The target is a DUF59 domain-containing protein from a Chloroflexota bacterium.

Target sequence: MSEQTVSREDVIAVLEGVLDPELHLDIWNLGLVYEVKPDAGKVDIEMTLTSPMCPYGPQLISETQRSVEEMEKVDEVNIEIVWDPPWSMDMMSEDLKFMLGRG

Starting antibody Fv, numbered sequentially along each chain: VH: QVQLQQSGAELAKPGASVNLSCKASGYTFTSSIMHWVKQRPGQGLEWIGYIDPKLNILSYNQQFKDKATLTADKSSSTAYMQLSRLTYEDSSVYYCARDLDEEFSYDPIMDVWGTGTTVTVSS VL: DVLMTQIPLSLPVSLGDQASISCRSSQNLVDEDGNTYLEWYLQKPGQSPKLLIYKGSNRFSGVPDRFSGSGSGTDFTLKISRVEAEDLGVYYCFQGALGPATFGSGTKLEIK

Predicted starting complex, target first:
């Protein structure tokens, strides 16, 4: 019997609603989220920042945790901040690169 | 008045695991990030990682990601580090250190350090 | 990762001398607003490390004014204007603003 659990796609949809406060672009299409691993009511996220010196980093991480934690089937959210590989503009989604003229 | 009291020395065999504790007093435990730092005998300092006990946010130095596991217990104001699959290179003094900032921040400034816990790995 | 290189590794001095310790980072530690993200720690023999200087030049509470931090970009200096016996120990520069936090290799201040 399968449990009703949150899917990876459901989490991604939430992450597409979390905007970088400087760029006003979502963290998923920016390529800031390196892993999303839902397991029943637990969601493990690996993410990075465009710059560790950004003063909005803590706010962005807190908003990410809150947004995923508010999902109906989610009991626990664990976020790990990772530095490898370092983020670059090449990690943006194809759609975002096209929109910005980077192709 | 702010103090970080670390657990006593550990003697372990290769392949074992140990759990180190860091009990905070004199401040609100959840108001600050807790860092962990390694120092091999006669050598320099290596940053292991941190935990934000309020939000349960973690960050690890990559070389320690499969070695160290950081947790926190809000009810006892205690941070923990488990070291797994110990080798002779894990023999070190391990420090916990409080971040100066009262909220989560990416600008680590470690203003209060624990007393250190010596781990000795010997067969 | 940001590499933090300290020079010298060992610095023997006489009491009352000026001492100067250099730290070079592999990446710029100063943001566009001019904020410096570099700390200095001292570890006296048998003790835990202690914070001396934060954000490049600010002395932490209780640190004597004979200690000063300076520098910008990738080059930073800790100076002790008149070395005293209690200054003995190992000095570390540190950054935590760019990716994983890293310490310098350390400079051992030794009294001749």

All structures and binding effects described here are computed predictions, not measurements.

## Variant 1: VH D52F

Q: VH D52, in CDR-H2, has no stable contact with the target. Is the predicted effect of D52F on affinity positive, negative, or null?

A: Positive, and this variant becomes the template, the design on which further mutations are made. F52 makes no lasting contact either, but VH N56 gains a backbone hydrogen bond with target I79. The mutation may act indirectly, by adjusting how the loop sits.

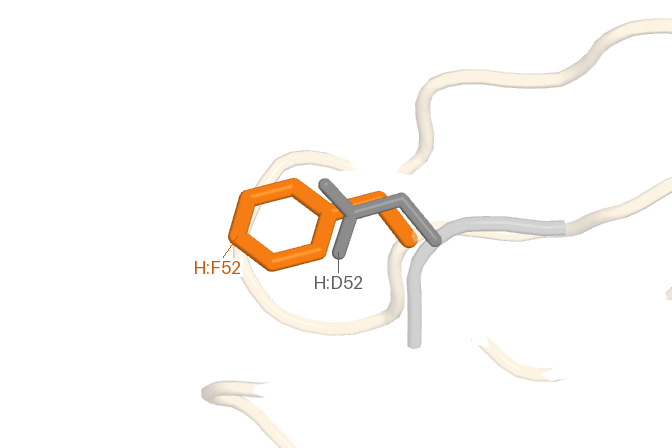
VH D52F, with the old side chain gray and the new one orange; target residues, blue in close-ups, are too distant to appear here. The close-ups each come from a single predicted structure, whose polar contacts are dashed; the discussion ignores those that don't recur across predictions.

## Variant 2: VH L58W

Q: VH L58, in CDR-H2, forms backbone-to-backbone hydrogen bonds with I79 and I81 on a target strand. Does L58W sacrifice predicted binding strength?

A: No, predicted strength improves, and L58W joins the template. W58 keeps both bonds and also rests against target N78 and E80. The broad indole probably helps by covering strand surface that leucine leaves open.

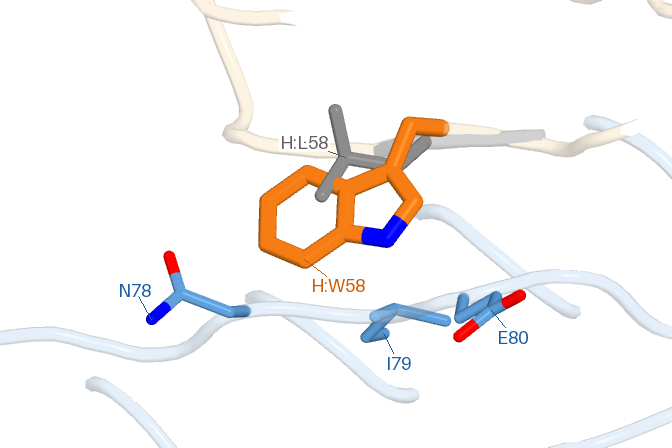
VH L58W beside target N78, I79 and E80.

## Variant 3: VH I57F/VL P100L

Q: VH I57, in CDR-H2, nestles against target I61 and I81, while VL P100, in CDR-L3, meets target W83. Should we expect I57F/P100L to bind worse than the template?

A: Yes, it is predicted to bind far worse, and the template stands. No reliable bound arrangement emerges, so new contacts cannot be described. Phenylalanine may crowd the two target isoleucines, but either mutation could be responsible.

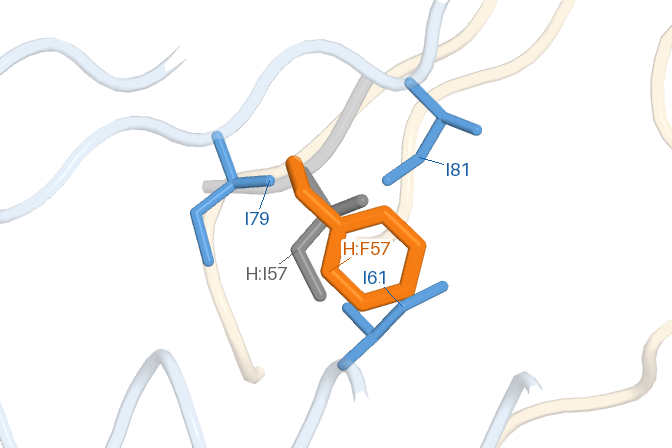
VH I57F with target I61, I79 and I81.

## Variant 4: VL A97G

Q: VL A97, in CDR-L3, only grazes target P52 and M53. Is the computed effect of A97G on affinity positive, negative, or null?

A: Essentially null, so alanine stays. G97 has the same faint contacts, suggesting that the methyl group contributes little.

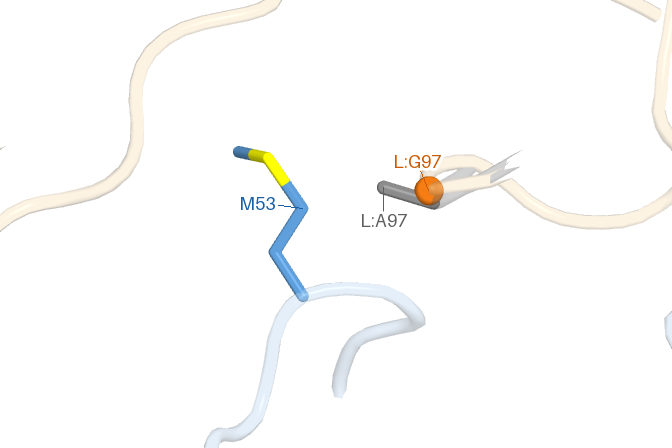
VL A97G near target M53.

## Variant 5: VH Y106L

Q: VH Y106, in CDR-H3, lies against target L49, P52, G57 and P58 and hydrogen-bonds to the backbone of target P52 and C54. Does Y106L sacrifice modelled binding strength?

A: No, modelled strength improves greatly, and Y106L enters the template. L106 gives up the hydrogen bonds and settles against target G57, P58 and I61. Leucine probably fits this nonpolar helical patch better. Hydrogen bonds may also yield little net gain when the polar groups must shed water to form them.

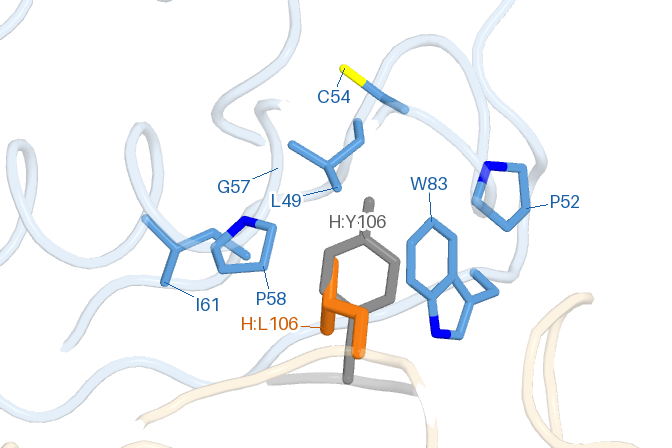
VH Y106L among target L49, P52, C54, G57, P58, I61 and W83.

## Variant 6: VH S59V

Q: VH S59, in CDR-H2, touches target I81 and hydrogen-bonds to its backbone. Is S59V expected to bind worse than the template?

A: Yes, far worse in the prediction, so serine stays. V59 still touches target I81, but its side chain cannot make the hydrogen bond. The cost could come from that loss or from squeezing a branched side chain in beside the paired backbones.

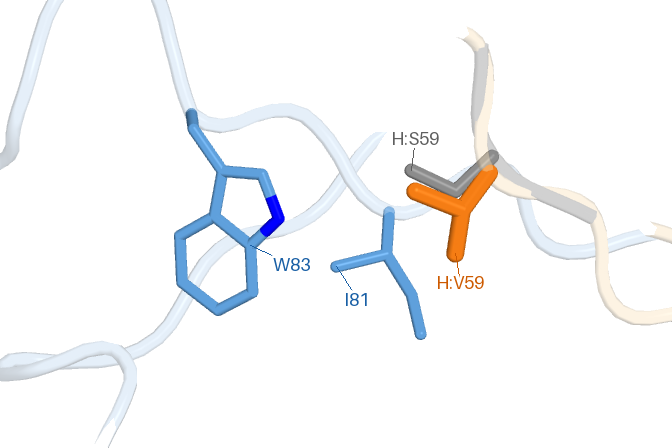
VH S59V with target I81 and W83.

## Variant 7: VH N56S/L106H

Q: VH N56, in CDR-H2, contacts and hydrogen-bonds to target N78, and its backbone pairs with target I79. VH L106 covers target G57, P58 and I61. Is the predicted effect of N56S/L106H on affinity positive, negative, or null?

A: Strongly negative, and neither mutation is kept. S56 retains the contact and backbone pairing but loses the hydrogen bond to target N78. H106 leaves target G57 and I61, touching L49, P52 and P58 and bonding to the P52 backbone, much as tyrosine does. Both changes plausibly hurt, but their effects cannot be separated.

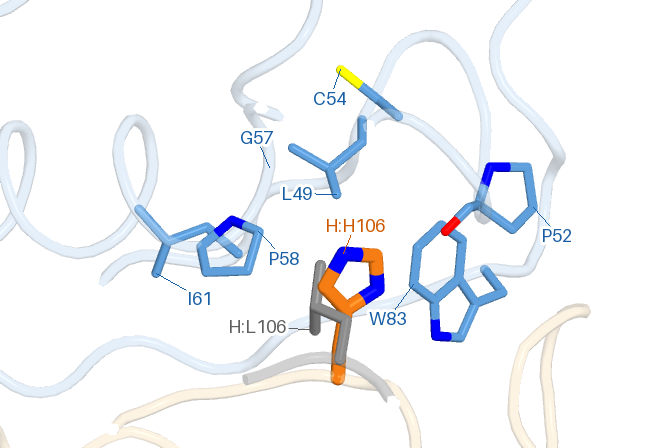
VH L106H among target L49, P52, C54, G57, P58, I61 and W83.

## Variant 8: VL L29N/Y37H

Q: In CDR-L1, VL L29 brushes target M53, and VL Y37 sits against it. Does L29N/Y37H sacrifice computed binding strength?

A: No, computed strength improves, and both mutations pass into the template. N29 and H37 meet target M53 much as their predecessors do, while VL P100 regains its starting contact with target W83. A subtle repositioning of the VL loops may explain the gain, though neither mutation can be credited alone.

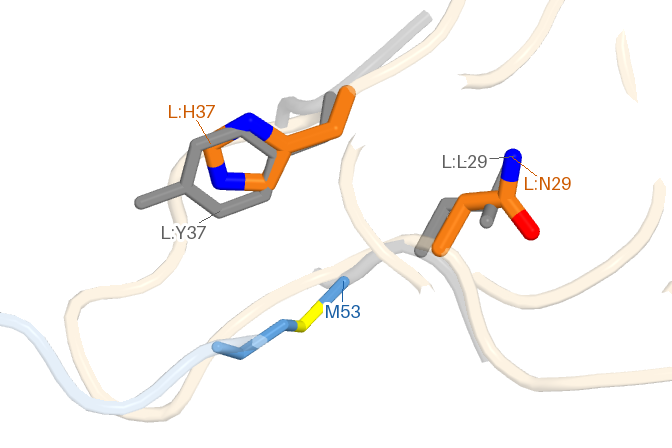
VL L29N/Y37H with target M53.

## Variant 9: VH W58M

Q: VH W58 covers target N78 and E80 while its backbone pairs with target I79 and I81. Should we expect W58M to bind worse than the template?

A: No, predicted binding is about the same, and tryptophan stays. M58 keeps the backbone bonds and the contact with target E80, though not N78, and VH F104 picks up target I81. Reaching E80 may be what sets methionine and tryptophan apart from leucine.

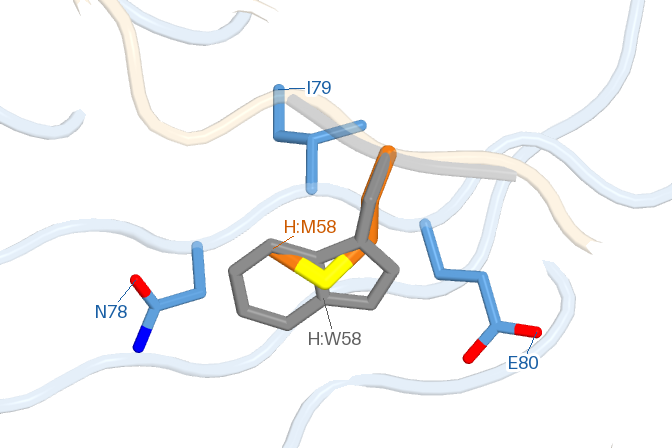
VH W58M beside target N78, I79 and E80.

## Variant 10: VL P100A

Q: The ring of VL P100 leans on target W83. Is the modelled effect of P100A on affinity positive, negative, or null?

A: Roughly null, and the template is unchanged. A100 only skims target W83, so close packing here seems dispensable. Tolerance of a small residue does not tell us whether the larger leucine of variant 3 fits.

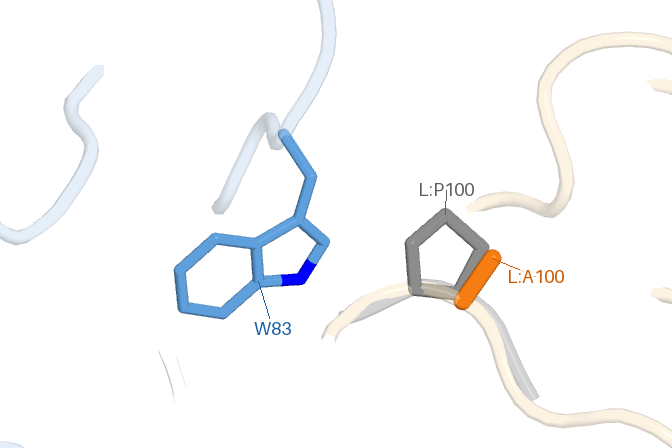
VL P100A next to target W83.

## Variant 11: VH F52E/W58I

Q: VH F52 has no lasting target contact, whereas VH W58 lies over target N78 and E80 and pairs with I79 and I81. Does F52E/W58I sacrifice predicted binding strength?

A: Yes, predicted strength falls, and the pair is dropped. E52 makes no stable contact, and I58 keeps only the backbone bonds. Packing is also lost between VH N56 and target N78, and between VH S59 and target I81. These mutations restore an acid at 52 and a branched aliphatic residue at 58, so either may undo an earlier gain.

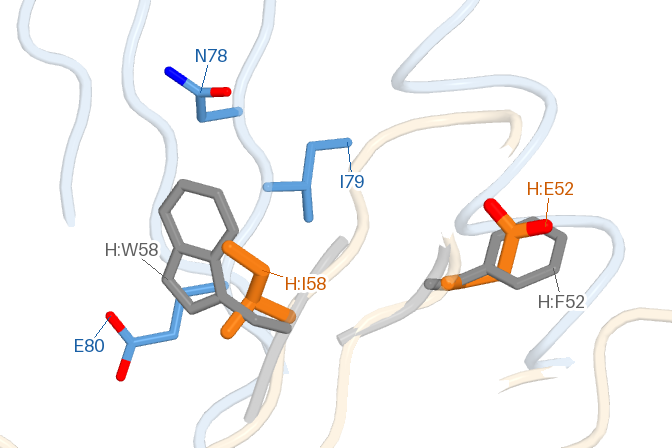
VH F52E/W58I with target N78, I79 and E80.

## Variant 12: VL G99Y

Q: VL G99, in CDR-L3, makes only glancing contact with target P52 and W83. Is G99Y expected to bind worse than the template?

A: No, it is expected to bind about as well, and glycine stays. Y99 presses against both residues, and VL A97 gains contact with target M53. However, VL H37 loses its packing with target M53, as does VL P100 with target W83. The gains and losses appear to cancel.

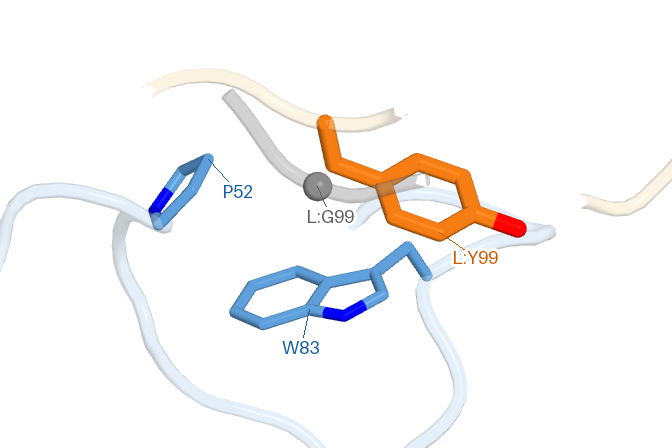
VL G99Y with target P52 and W83.

## Variant 13: VH L106W

Q: VH L106 sits on the target helix at G57, P58 and I61. Is the predicted effect of L106W on affinity positive, negative, or null?

A: Negative, so leucine remains. W106 keeps those contacts, adds target L49, I81 and W83, and hydrogen-bonds to the target P52 backbone. VH F104 also reaches target I81. These added contacts do not explain the decline. Tyrosine, histidine and tryptophan all extend toward the target loop around P52, and accommodating a ring there may strain the fit.

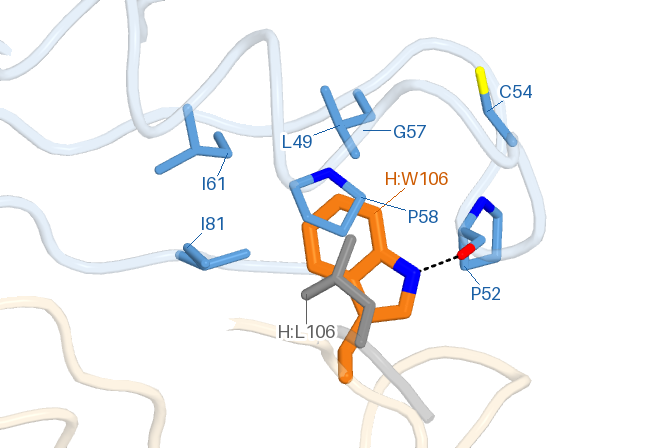
VH L106W among target L49, P52, C54, G57, P58, I61 and I81.

## Variant 14: VL N28F

Q: VL N28, in CDR-L1, scarcely reaches target M53. Does N28F sacrifice modelled binding strength?

A: No, modelled strength is roughly preserved, and the template stays as it is. F28 is just as marginal a contact, so this position is probably too peripheral for a hydrophobic ring to help.

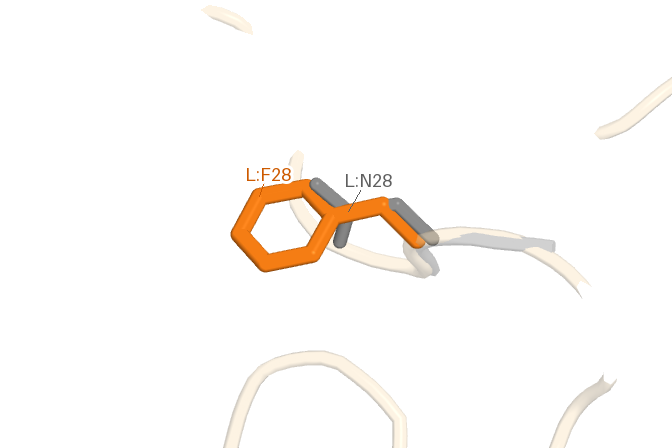
VL N28F, with no target residue near enough to be drawn.

## Variant 15: VH W58K/VL N29M

Q: VH W58 rests on target N78 and E80 and pairs with I79 and I81, while VL N29 lightly touches target M53. Should we expect W58K/N29M to bind worse than the template?

A: Yes, predicted binding is far worse, and neither mutation is kept. K58 holds the backbone bonds but loses the side-chain packing and forms no salt bridge with target E80. VH N56 loses its packing with target N78 and its backbone bond to I79. M29 remains marginal, although VL A97 and L98 gain contacts with target M53 and P52, respectively. The eroded strand pairing points toward W58K, but that mutation is not tested alone.

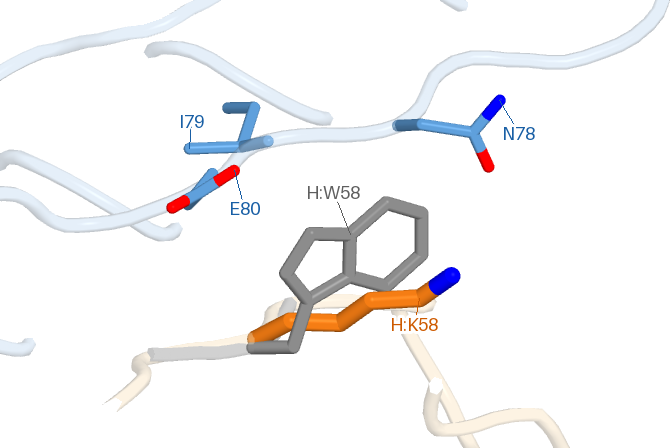
VH W58K beside target N78, I79 and E80.

## Variant 16: VH S59A

Q: VH S59 sits against target I81 and hydrogen-bonds to its backbone. Is the computed effect of S59A on affinity positive, negative, or null?

A: About null, and serine is retained. A59 loses the hydrogen bond and only grazes target I81, which VH F104 now contacts. VL D31 replaces VL H37 against target M53. Since alanine also lacks the hydroxyl, the large penalty for valine probably reflects bulk or branching more than the missing bond.

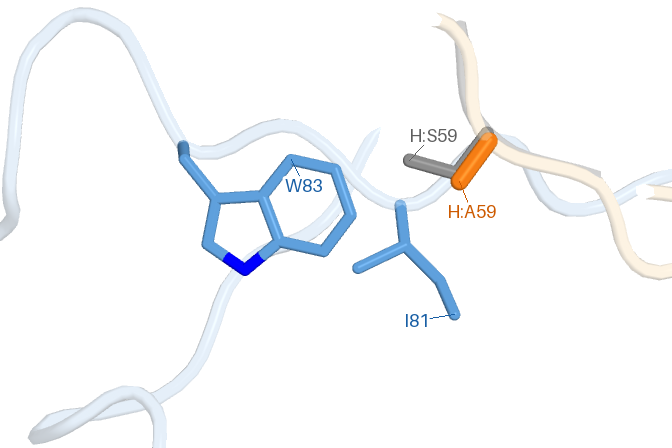
VH S59A with target I81 and W83.

## The resulting design

The best design is variant 8, which carries VH D52F/L58W/Y106L and VL L29N/Y37H. It is predicted to bind far better than the starting Fv, and its interface is modelled with confidence.

Final sequence: VH: QVQLQQSGAELAKPGASVNLSCKASGYTFTSSIMHWVKQRPGQGLEWIGYIFPKLNIWSYNQQFKDKATLTADKSSSTAYMQLSRLTYEDSSVYYCARDLDEEFSLDPIMDVWGTGTTVTVSS VL: DVLMTQIPLSLPVSLGDQASISCRSSQNNVDEDGNTHLEWYLQKPGQSPKLLIYKGSNRFSGVPDRFSGSGSGTDFTLKISRVEAEDLGVYYCFQGALGPATFGSGTKLEIK

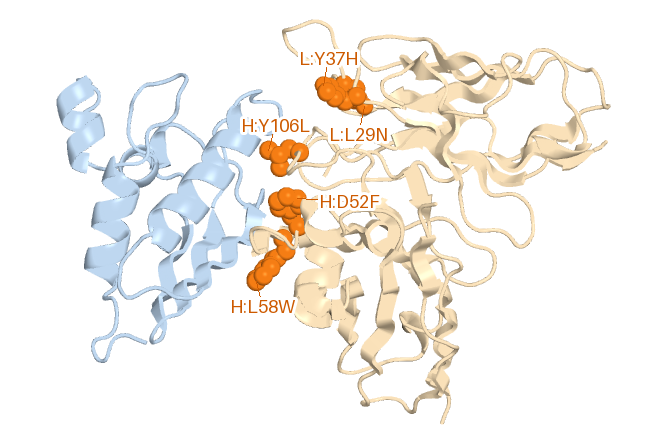
The whole final complex, with the target pale blue, the binder pale orange and the side chains that differ from the start as orange spheres.

## What this target wants from a binder

The predictions favor a CDR-H2 that runs along the target strand, with the backbones of VH 56 and 58 bonding to target I79 and I81. They favor tryptophan or methionine at VH 58, both of which reach target E80, and a small serine or alanine at VH 59. Phenylalanine is preferred to aspartate at VH 52, apparently as indirect support. VH N56 and I57 are sensible to keep, although each is changed only in a double mutant. Nearby, VH L55 meets target S62 and Q65, VH Y60 touches target E80, and VH K65 forms salt bridges with target E46 and E80; no variant tests these three.

On the target helix at G57, P58 and I61, the predictions favor a compact, nonpolar leucine at VH 106, alongside VH F104. Around target P52, M53 and W83 they are more permissive: VL L29N/Y37H helps as a pair, while single mutations at VL 28, 97, 99 and 100 change little.

The predictions argue against valine at VH 59 and large aromatic rings at VH 106, even when those rings add contacts. Double mutants also cast doubt on glutamate at VH 52, isoleucine or lysine at VH 58, histidine at VH 106, and enlarging VH 57 and VL 100 together.